The target is a DUF4783 domain-containing protein from unclassified Bacteroidota.

Target sequence: MGFTQTQTIPPVIINALKVGNAAELAKNFNTEVELVILETEEVYSKAQSEIILKDFFAKNKPNDFKILHQGGKEDSKYGIGNLSTSNNVFRVYFLLKMKNEKLLIHQLRIEDNDE

Starting nanobody, numbered sequentially along its chain: EVQLVESGGGLVQPGGSLRLSCAASGRTRRLLAMAWFRQAPGQEREFVAGIDRLLGSTLYADSVRGRFTNSRDNSKNTLYLQMNSLRAEDTAVYYCAASTNVVEDLAKIESVVDYWGQGTLVTVSS

A model of the two together, with the target as the first chain:
Amino acid sequence: MGFTQTQTIPPVIINALKVGNAAELAKNFNTEVELVILETEEVYSKAQSEIILKDFFAKNKPNDFKILHQGGKEDSKYGIGNLSTSNNVFRVYFLLKMKNEKLLIHQLRIEDNDE
Amino acid sequence: EVQLVESGGGLVQPGGSLRLSCAASGRTRRLLAMAWFRQAPGQEREFVAGIDRLLGSTLYADSVRGRFTNSRDNSKNTLYLQMNSLRAEDTAVYYCAASTNVVEDLAKIESVVDYWGQGTLVTVSS
């Protein structure tokens, strides 16, 4: 008997990325988030991260998000996907960790798609 | 087209310290994992220390734990290896390695390394 349950990225996170809803995405942030947006890398509060993402989504309006890879353990999951926007397709990486039975975003990276 | 260039190797006495640098250039934002390896004459290349930025994990070989510190400067795309309390058995060519993959088990990073540096020689002798 083996494990058949692969870790599932919460659909709310995927949809928030897909539509560029920074407020909804931020409901899934840890109290502090390592946020890497293009050339900027810093640890921000949940509130600061929401503001930064709202600005990013305003400048790069998403129209689709597709998971390319996911993995990790039950209490620590990651995902890699392509975020299609009005300007560009970005590579998105995120790390989720379990806190009080909810997977919260601890790291979010949005970088240029080299491929 | 990522290029890794190591520096900081040299001759040092036992008990001394060195800091190695690995400067990454090119399309470096995709580098999620980086590591140091070393190869002594006549020996197989061995893992020394590794970091995975997405998972936030670090790992050190048992032989260097407590003496070496691996760190990354986000602003300079540079990986550092601070080596303290050096011993004769630390003599080797040290290589920087990088991967564009998420590395869930840093002990197995060698199988997914995408880029290697040229190496820098560290000699520890009295």
């Amino acid at each position: 008997m083996g494990f058949t349950q692969t870790q599932t990225i919460p659909p709310v996170i995927i949809n928030a990325l897909k539509v560029g809803n920074a407020a909804e995405l931020a409901k899934n942030f840890n109290t502090e988030v390592e946020l890497v947006i293009l050339e900027t890398e810093e640890v921000y509060s949940k509130a600061q991260s929401e503001i930064i993402l709202k600005d990013f989504f305003a400048k790069n309006k998403p129209n689709d998000f597709k998971i390319l890879h996911q993995g990790g353990k039950e209490d620590s999951k990651y995902g890699i996907g392509n975020l299609s926007t009005s300007n560009n397709v970005f590579r998105v990486y995120f790390l989720l960790k379990m806190k009080n039975e909810k997977l919260l975003i601890h790291q979010l990276r949005i970088e240029d798609n080299d491929e | 087209e990522v290029q890794l260039v190591e520096s900081g190797g040299g001759l040092v006495q036992p008990g001394g310290s060195l800091r190695l640098s690995c400067a990454a250039s090119g399309r470096t934002r995709r580098l999620l994992a980086m590591a140091w390896f070393r190869q002594a004459p006549g020996q197989e290349r061995e893992f020394v220390a590794g970091i995975d930025r997405l998972l936030g994990s670090t790992l050190y070989a048992d032989s260097v734990r407590g003496r070496f510190t691996n760190s990354r400067d986000n602003s300079k795309n540079t990986l550092y290896l601070q080596m303290n309390s050096l011993r004769a058995e630390d003599t080797a060519v040290y290589y920087c390695a990088a991967s564009t993959n998420v590395v869930e088990d840093l002990a197995k990073i060698e199988s997914v390394v995408d880029y290697w540096g040229q190496g820098t020689l560290v000699t520890v002798s009295s």

All structures and binding effects described here come from computation, not from measurement.

## Trial 1: L32P and L55I

The binder's L32, in CDR1, rests against target Y93, and its L55, in CDR2, against target Y78. Together, L32P and L55I are predicted to leave it binding far less tightly. No reliable placement on the target emerges. Proline may distort CDR1 by restricting its backbone, but its effect cannot be separated from that of isoleucine.

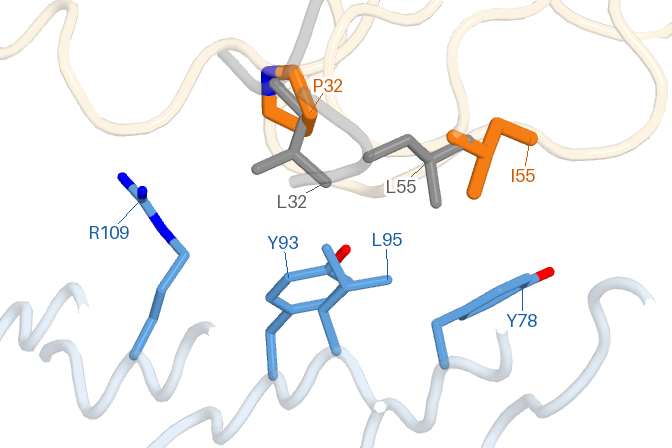
L32P and L55I are shown with old side chains in gray, new ones in orange, and target Y78, Y93, L95 and R109 in blue. Throughout, dashed lines are the polar contacts of just the one model drawn; only those that persist from model to model count as bonds in the text.

## Trial 2: R29Y, L31I and L54F

In CDR1, R29 forms salt bridges with target E39 and D112 and touches E111, while L31 has no steady partner. In CDR2, L54 contacts target Y78, Y93 and Q107. With R29Y, L31I and L54F, predicted association is favored over the starting design, and this variant becomes the incumbent, the best design so far and the basis for further substitutions.

Y29 lies against target L38 and E39 and makes a backbone hydrogen bond to R109. F54 keeps leucine's contacts, including a backbone hydrogen bond to Q107, and adds target F94 and L95. I31 has no steady contact. Broader aromatic packing plausibly outweighs the lost salt bridges, though no single substitution can take the credit.

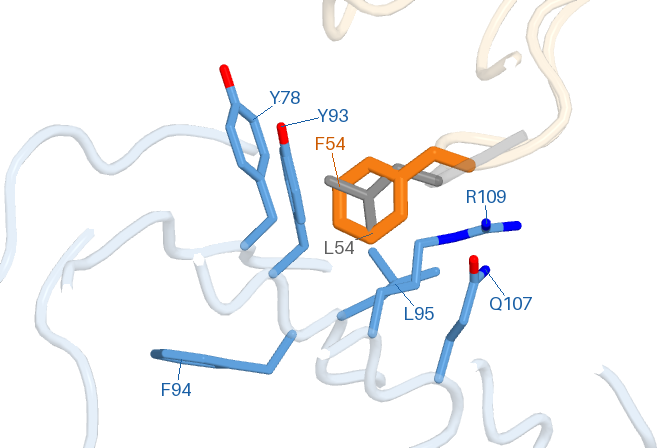
L54F is shown with target Y78, Y93, F94, L95, Q107 and R109.

## Trial 3: E104L

E104, in the binder's CDR3, both packs against target Y78 and hydrogen-bonds to it. The predicted effect of E104L on binding is unfavorable relative to the incumbent. Leucine still touches Y78, but its side chain cannot form the hydrogen bond. Binder F54 also loses target L95, and binder V102 loses Y78. Nonpolar contact alone seems insufficient here.

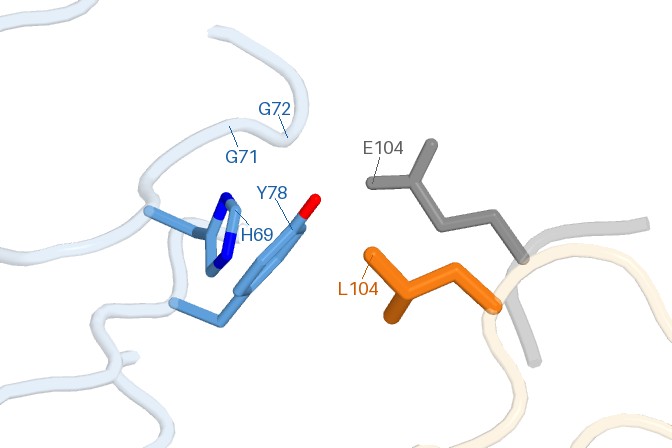
E104L is shown with target H69, G71, G72 and Y78.

## Trial 4: E104D

E104D keeps the charge of this same partner of target Y78 but shortens it by one carbon. The binder is expected to hold the target less tightly than the incumbent does. Aspartate retains both the hydrogen bond and the packing, so the contacts do not explain the loss. Taken with E104L, the result suggests that glutamate's reach and polar tip both matter.

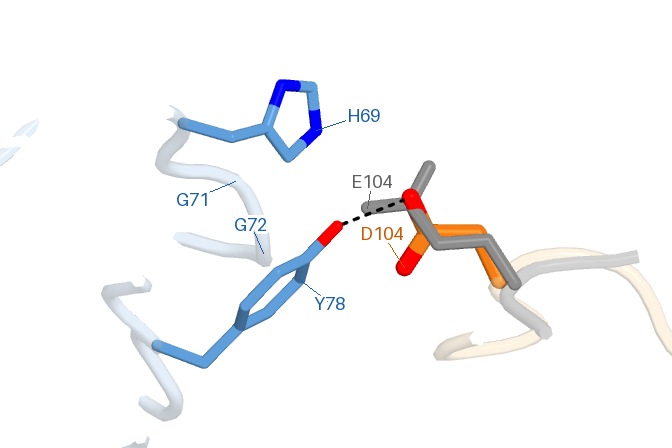
E104D is shown with target H69, G71, G72 and Y78.

## Trial 5: R53K, F54Y and T100S

In CDR2, R53 pairs with target E41 while lying near the like-charged R109, and F54 sits among target Y78, Y93, F94, L95 and Q107. T100, in CDR3, only grazes target Y93. With R53K, F54Y and T100S, computed association is strongly disfavored relative to the incumbent.

The complex has no dependable arrangement from which to read contacts. Each substitution looks conservative, but lysine offers fewer hydrogen bonds than arginine, and tyrosine brings a hydroxyl to a largely nonpolar patch. Either could contribute.

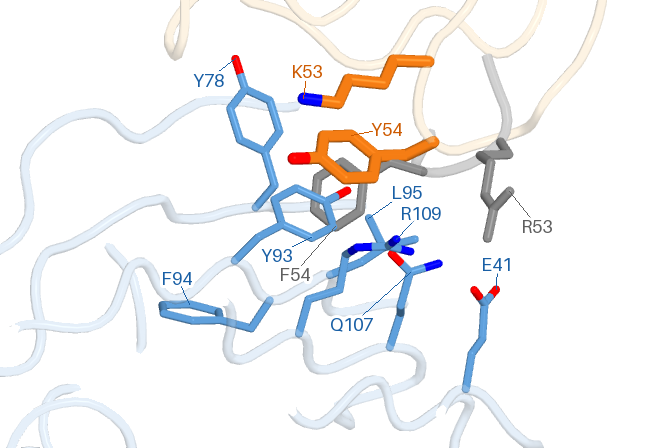
R53K and F54Y are shown with target residues including E41, Y78, Y93, Q107 and R109.

## Trial 6: L55G

L55G removes the CDR2 side chain that leans on target Y78. Its modelled effect on binding is unfavorable, and the incumbent stays. Glycine makes no lasting contact, and the binder sits differently on the target. Leucine probably helps set the orientation, through its packing or by keeping the loop less flexible.

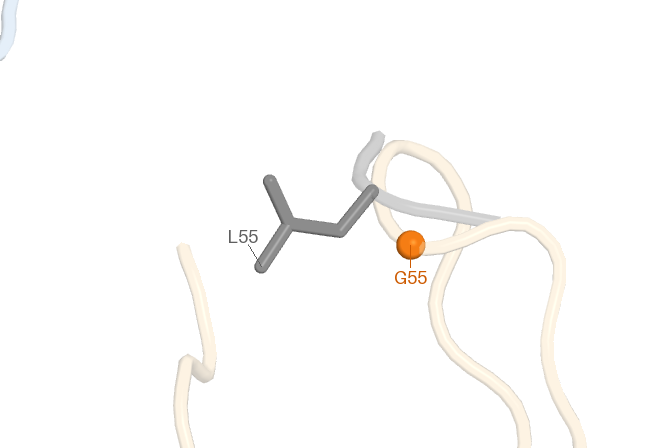
L55G is shown with the old binder laid onto the new pose and no target residue near enough to draw.

## Trial 7: F54W and L55M

Binder F54 covers the patch around target Y93 and makes a backbone hydrogen bond to Q107, while L55 touches target Y78. F54W with L55M is predicted to bind much less tightly than the incumbent.

Tryptophan keeps phenylalanine's packing partners and adds target R109, but the hydrogen bond disappears. Methionine meets target S76 instead of Y78, and binder L32 loses target Y93, although binder R27 and Y29 gain contacts. The larger ring may displace the loop, or methionine may anchor it poorly. Touching more residues need not mean fitting better.

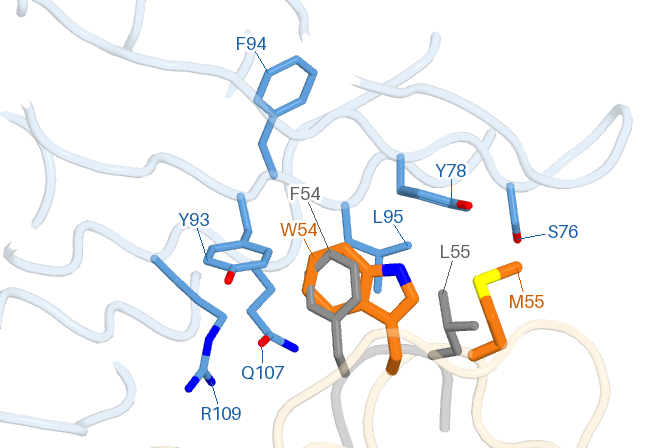
F54W and L55M are shown with target residues including S76, Y78, Y93, Q107 and R109.

## Trial 8: Y29W, L55N and E104S

Binder Y29 lies against target L38 and E39, while L55 and E104 both engage target Y78. For the binder carrying Y29W, L55N and E104S, predicted association is heavily disfavored relative to the incumbent.

The binder adopts another pose, with W29 against target L68, I80 and R91 and a backbone hydrogen bond to Y93. Neither N55 nor S104 finds a steady partner. Giving up both holds on Y78 while enlarging residue 29 may make the original orientation hard to sustain.

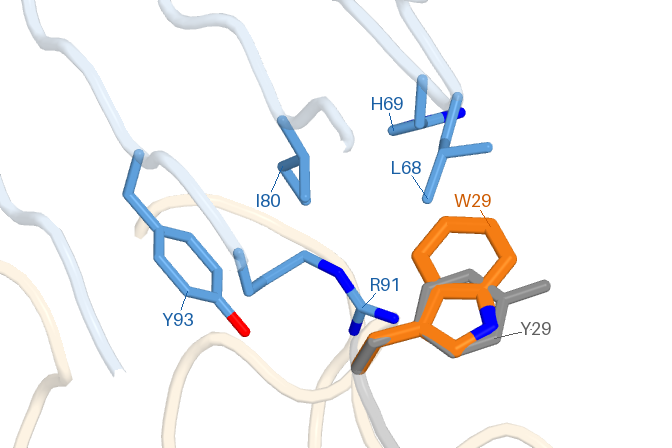
Y29W is shown with target L68, H69, I80, R91 and Y93, with the old binder laid onto the new pose.

## Trial 9: R27P, F54Y and T100S

In the incumbent, R27 of CDR1 forms a salt bridge with target E115, F54 occupies the patch around target Y93, and T100 brushes that tyrosine. The computed effect of R27P, F54Y and T100S on binding is unfavorable.

In a changed pose, P27 has no stable contact, Y54 packs only against target Y93 and R109, and S100 makes backbone hydrogen bonds to target H69 and Y78. These bonds apparently do not repay what is lost. F54Y and T100S also occur together in trial 5, which casts suspicion on the pair without isolating either.

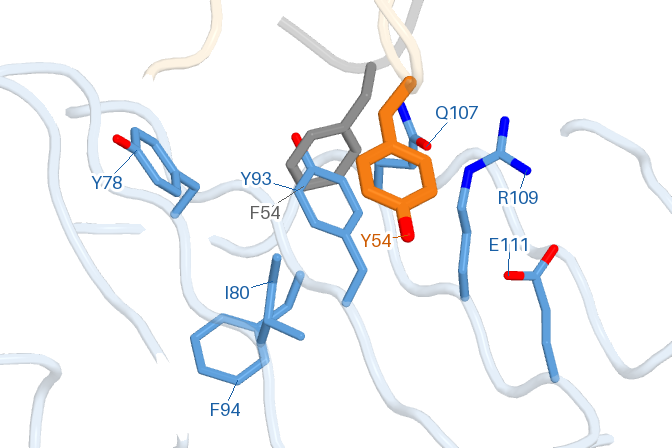
F54Y is shown with target residues including Y78, Y93, F94, Q107 and R109.

## Trial 10: D52N

D52, in the binder's CDR2, has no steady contact with the target, and D52N removes its charge while preserving its size. The binder is predicted to bind more tightly, and it becomes the incumbent.

N52 has no steady contact either, but its neighbor R53 regains a backbone hydrogen bond to target Q107 seen in the starting design. The benefit is probably indirect, perhaps through a better-seated loop.

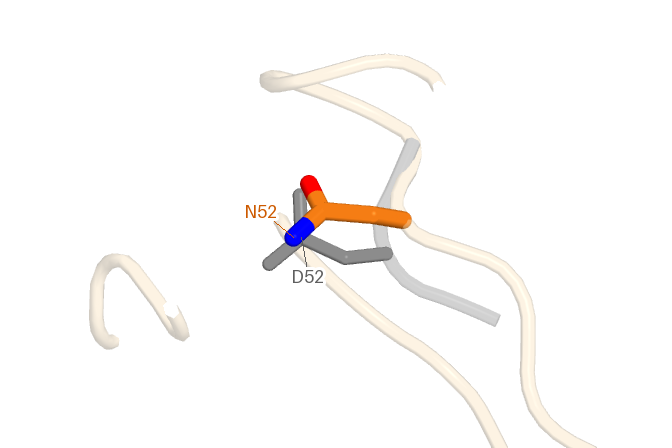
D52N is shown with no target residue close enough to draw.

## Trial 11: Y29L, R30Y and L55K

Binder Y29 contacts target L38, E39 and R109, its CDR1 neighbor R30 pairs with target D114, and L55 touches target Y78. With Y29L, R30Y and L55K, modelled association is strongly disfavored relative to the incumbent.

The binder reorients. L29 meets target L68, H69 and I80, Y30 meets H69, and K55 lies against target E34 and Q107 with a backbone hydrogen bond to R109. Losing aromatic packing, a salt bridge and a nonpolar contact at once likely removes too much support for the earlier pose.

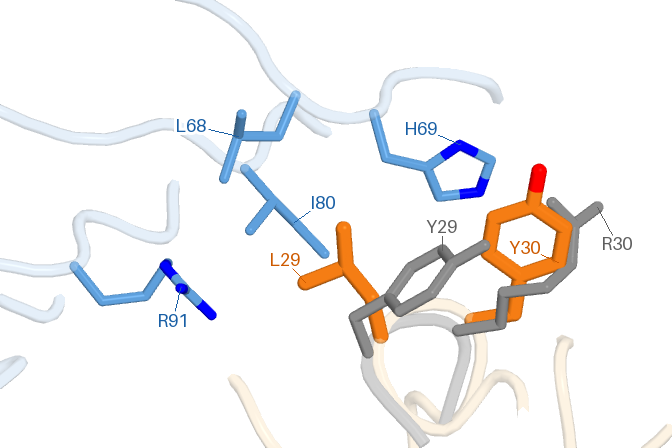
Y29L and R30Y are shown with target L68, H69, I80 and R91, with the old binder laid onto the new pose.

## Trial 12: I31P

I31, in the binder's CDR1, makes only glancing contact with target R109. The predicted effect of I31P on binding is highly unfavorable relative to the incumbent.

Proline has no steady partner, and the pose shifts. Binder Y29 loses its packing against target E39 and its backbone hydrogen bond to R109, and binder V102 loses target Y93. Proline's constrained ring and missing amide hydrogen probably reshape the loop, so a residue with little contact of its own can still position others.

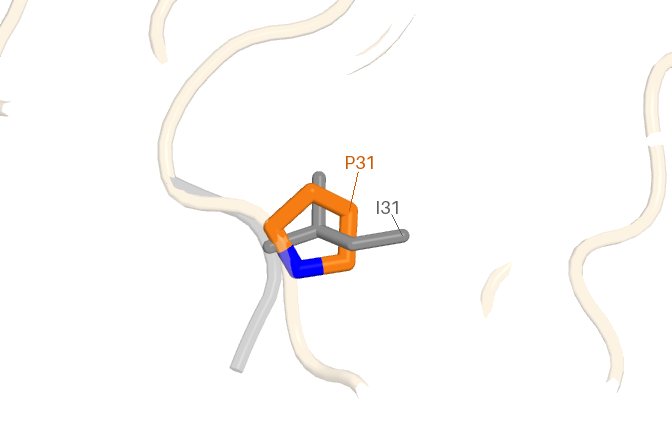
I31P is shown with no target residue within drawing distance.

## Trial 13: K108T

K108T removes a positive charge from a CDR3 position with no lasting target contact. The binder is expected to bind about as tightly as the incumbent, and the substitution is not carried forward. Threonine also finds no partner, which suggests that this side chain contributes little to the interface.

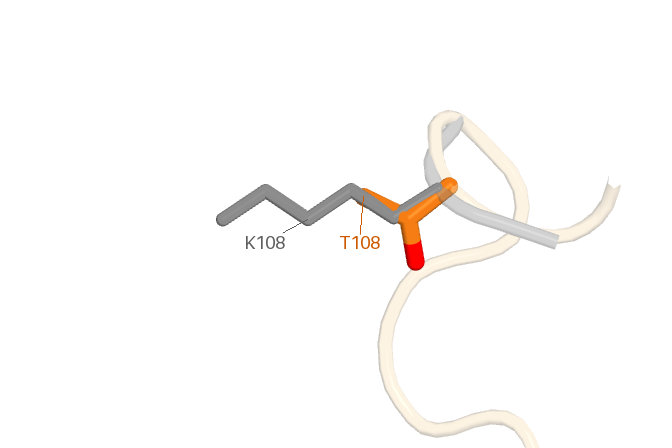
K108T is shown with no target residue near enough to draw.

## Trial 14: F54A and V102L

Binder F54 spans target Y78, Y93, F94, L95 and Q107, while V102, in CDR3, touches target Y78, I80 and Y93. With F54A and V102L, computed association is disfavored relative to the incumbent.

A54 retains only Y93 and L102 only I80, and binder E104 lets go of Y78. New polar contacts link binder T28 to target E41, and binder R53 and R72 to target E34. They seem unable to replace the packing around the two tyrosines, though the share of each substitution is unknown.

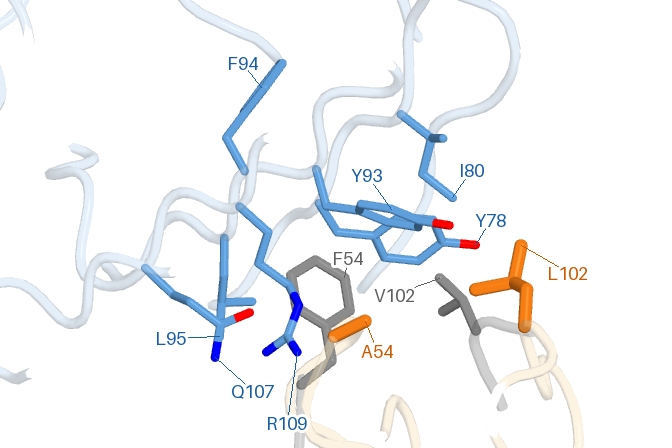
F54A and V102L are shown with target residues including Y78, I80, Y93, F94, L95 and Q107.

## Trial 15: R27G, R53Y and L55Q

In the incumbent, R27 and R53 form salt bridges with target D114 and E41, respectively, and L55 rests on target Y78. The modelled effect of R27G, R53Y and L55Q on binding is very unfavorable.

G27 has no steady contact, Y53 keeps just the backbone hydrogen bond to target Q107, and Q55 still touches Y78. The loss of both salt bridges is a plausible cause, although the more polar residue at 55 may add to it.

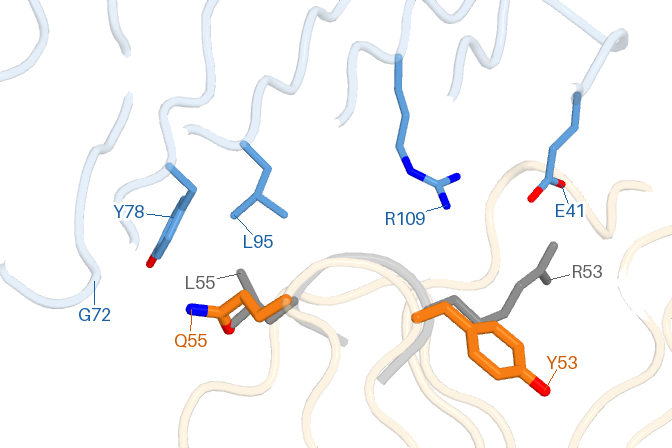
R53Y and L55Q are shown with target E41, G72, Y78, L95 and R109.

## Trial 16: S111G

S111, in the binder's CDR3, has no persistent contact with the target. With S111G, predicted association is on par with the incumbent, which is retained. Glycine makes no steady contact either, and any added flexibility appears to matter little here.

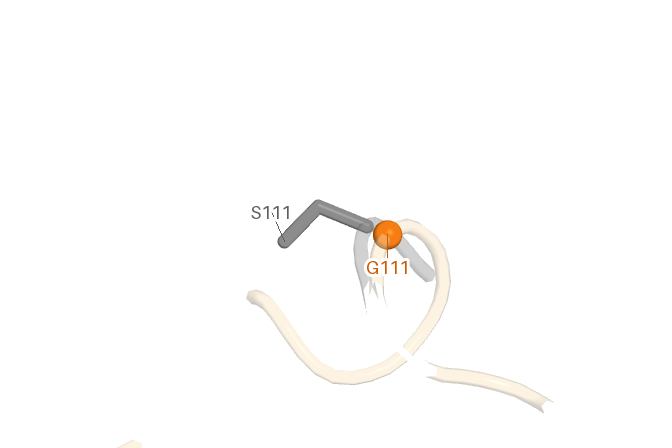
S111G is shown with no target residue close enough to draw.

## Trial 17: S57D and D114T

Neither S57 in CDR2 nor the binder's own D114 in CDR3 steadily touches the target. S57D and D114T are predicted to make binding tighter, and this variant becomes the incumbent. The new residues also lack steady partners, so contacts do not account for the gain. Moving a negative charge between loops might alter their shape or longer-range electrostatics.

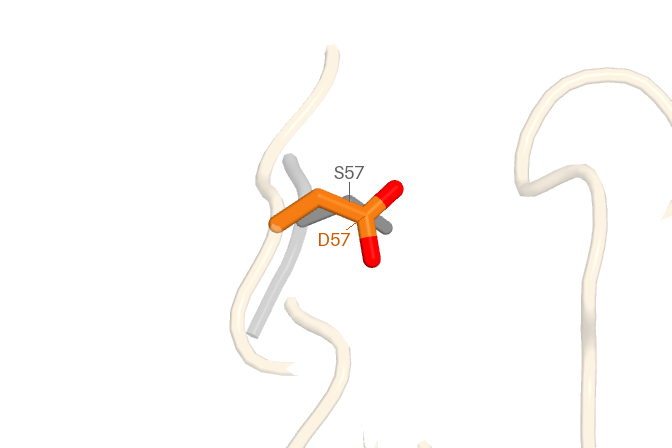
S57D is shown with no target residue within drawing distance.

## What this target wants

The best design overall carries R29Y, L31I, D52N, L54F, S57D and D114T. It is predicted to bind far better than the starting nanobody, with a confidently modelled interface.

Final sequence: EVQLVESGGGLVQPGGSLRLSCAASGRTYRILAMAWFRQAPGQEREFVAGINRFLGDTLYADSVRGRFTNSRDNSKNTLYLQMNSLRAEDTAVYYCAASTNVVEDLAKIESVVTYWGQGTLVTVSS

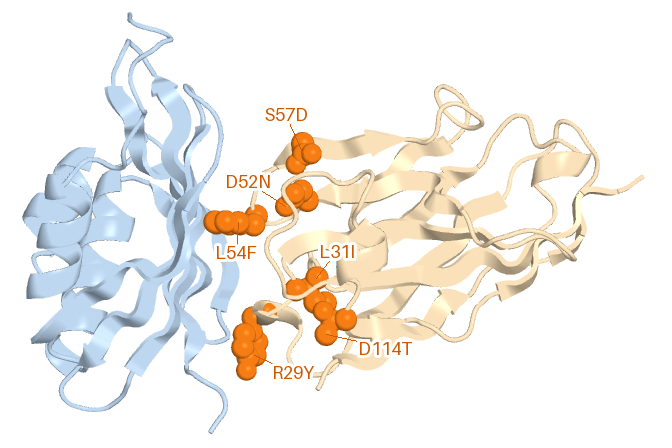
The final complex is shown with the target in pale blue, the binder in pale orange and the substituted side chains as orange spheres.

The predictions favor close nonpolar packing on the target's strands around Y78 and Y93. At binder position 54 they favor phenylalanine, which also reaches target F94, L95 and Q107. Designs with alanine, tyrosine or tryptophan there fare worse, though always alongside other substitutions. Binder L32 and V102 extend this packing, and single substitutions support leucine at 55 and a full-length glutamate at 104, both against target Y78.

Around that center, the favored design places tyrosine at 29 against target L38 and E39, and positive side chains opposite the target's acids. Binder R27 pairs with target D114, R30 with target E111, R53 with target E41, and framework K76 with target E34 and E41. Away from direct contact, the predictions prefer asparagine to aspartate at 52 and favor D57 and T114 as a pair, while the changes tried at 108 and 111 make little difference. They argue against proline in CDR1, against combinations that strip away the arginines at 27, 30 or 53, and against loosening the binder's hold on target Y78.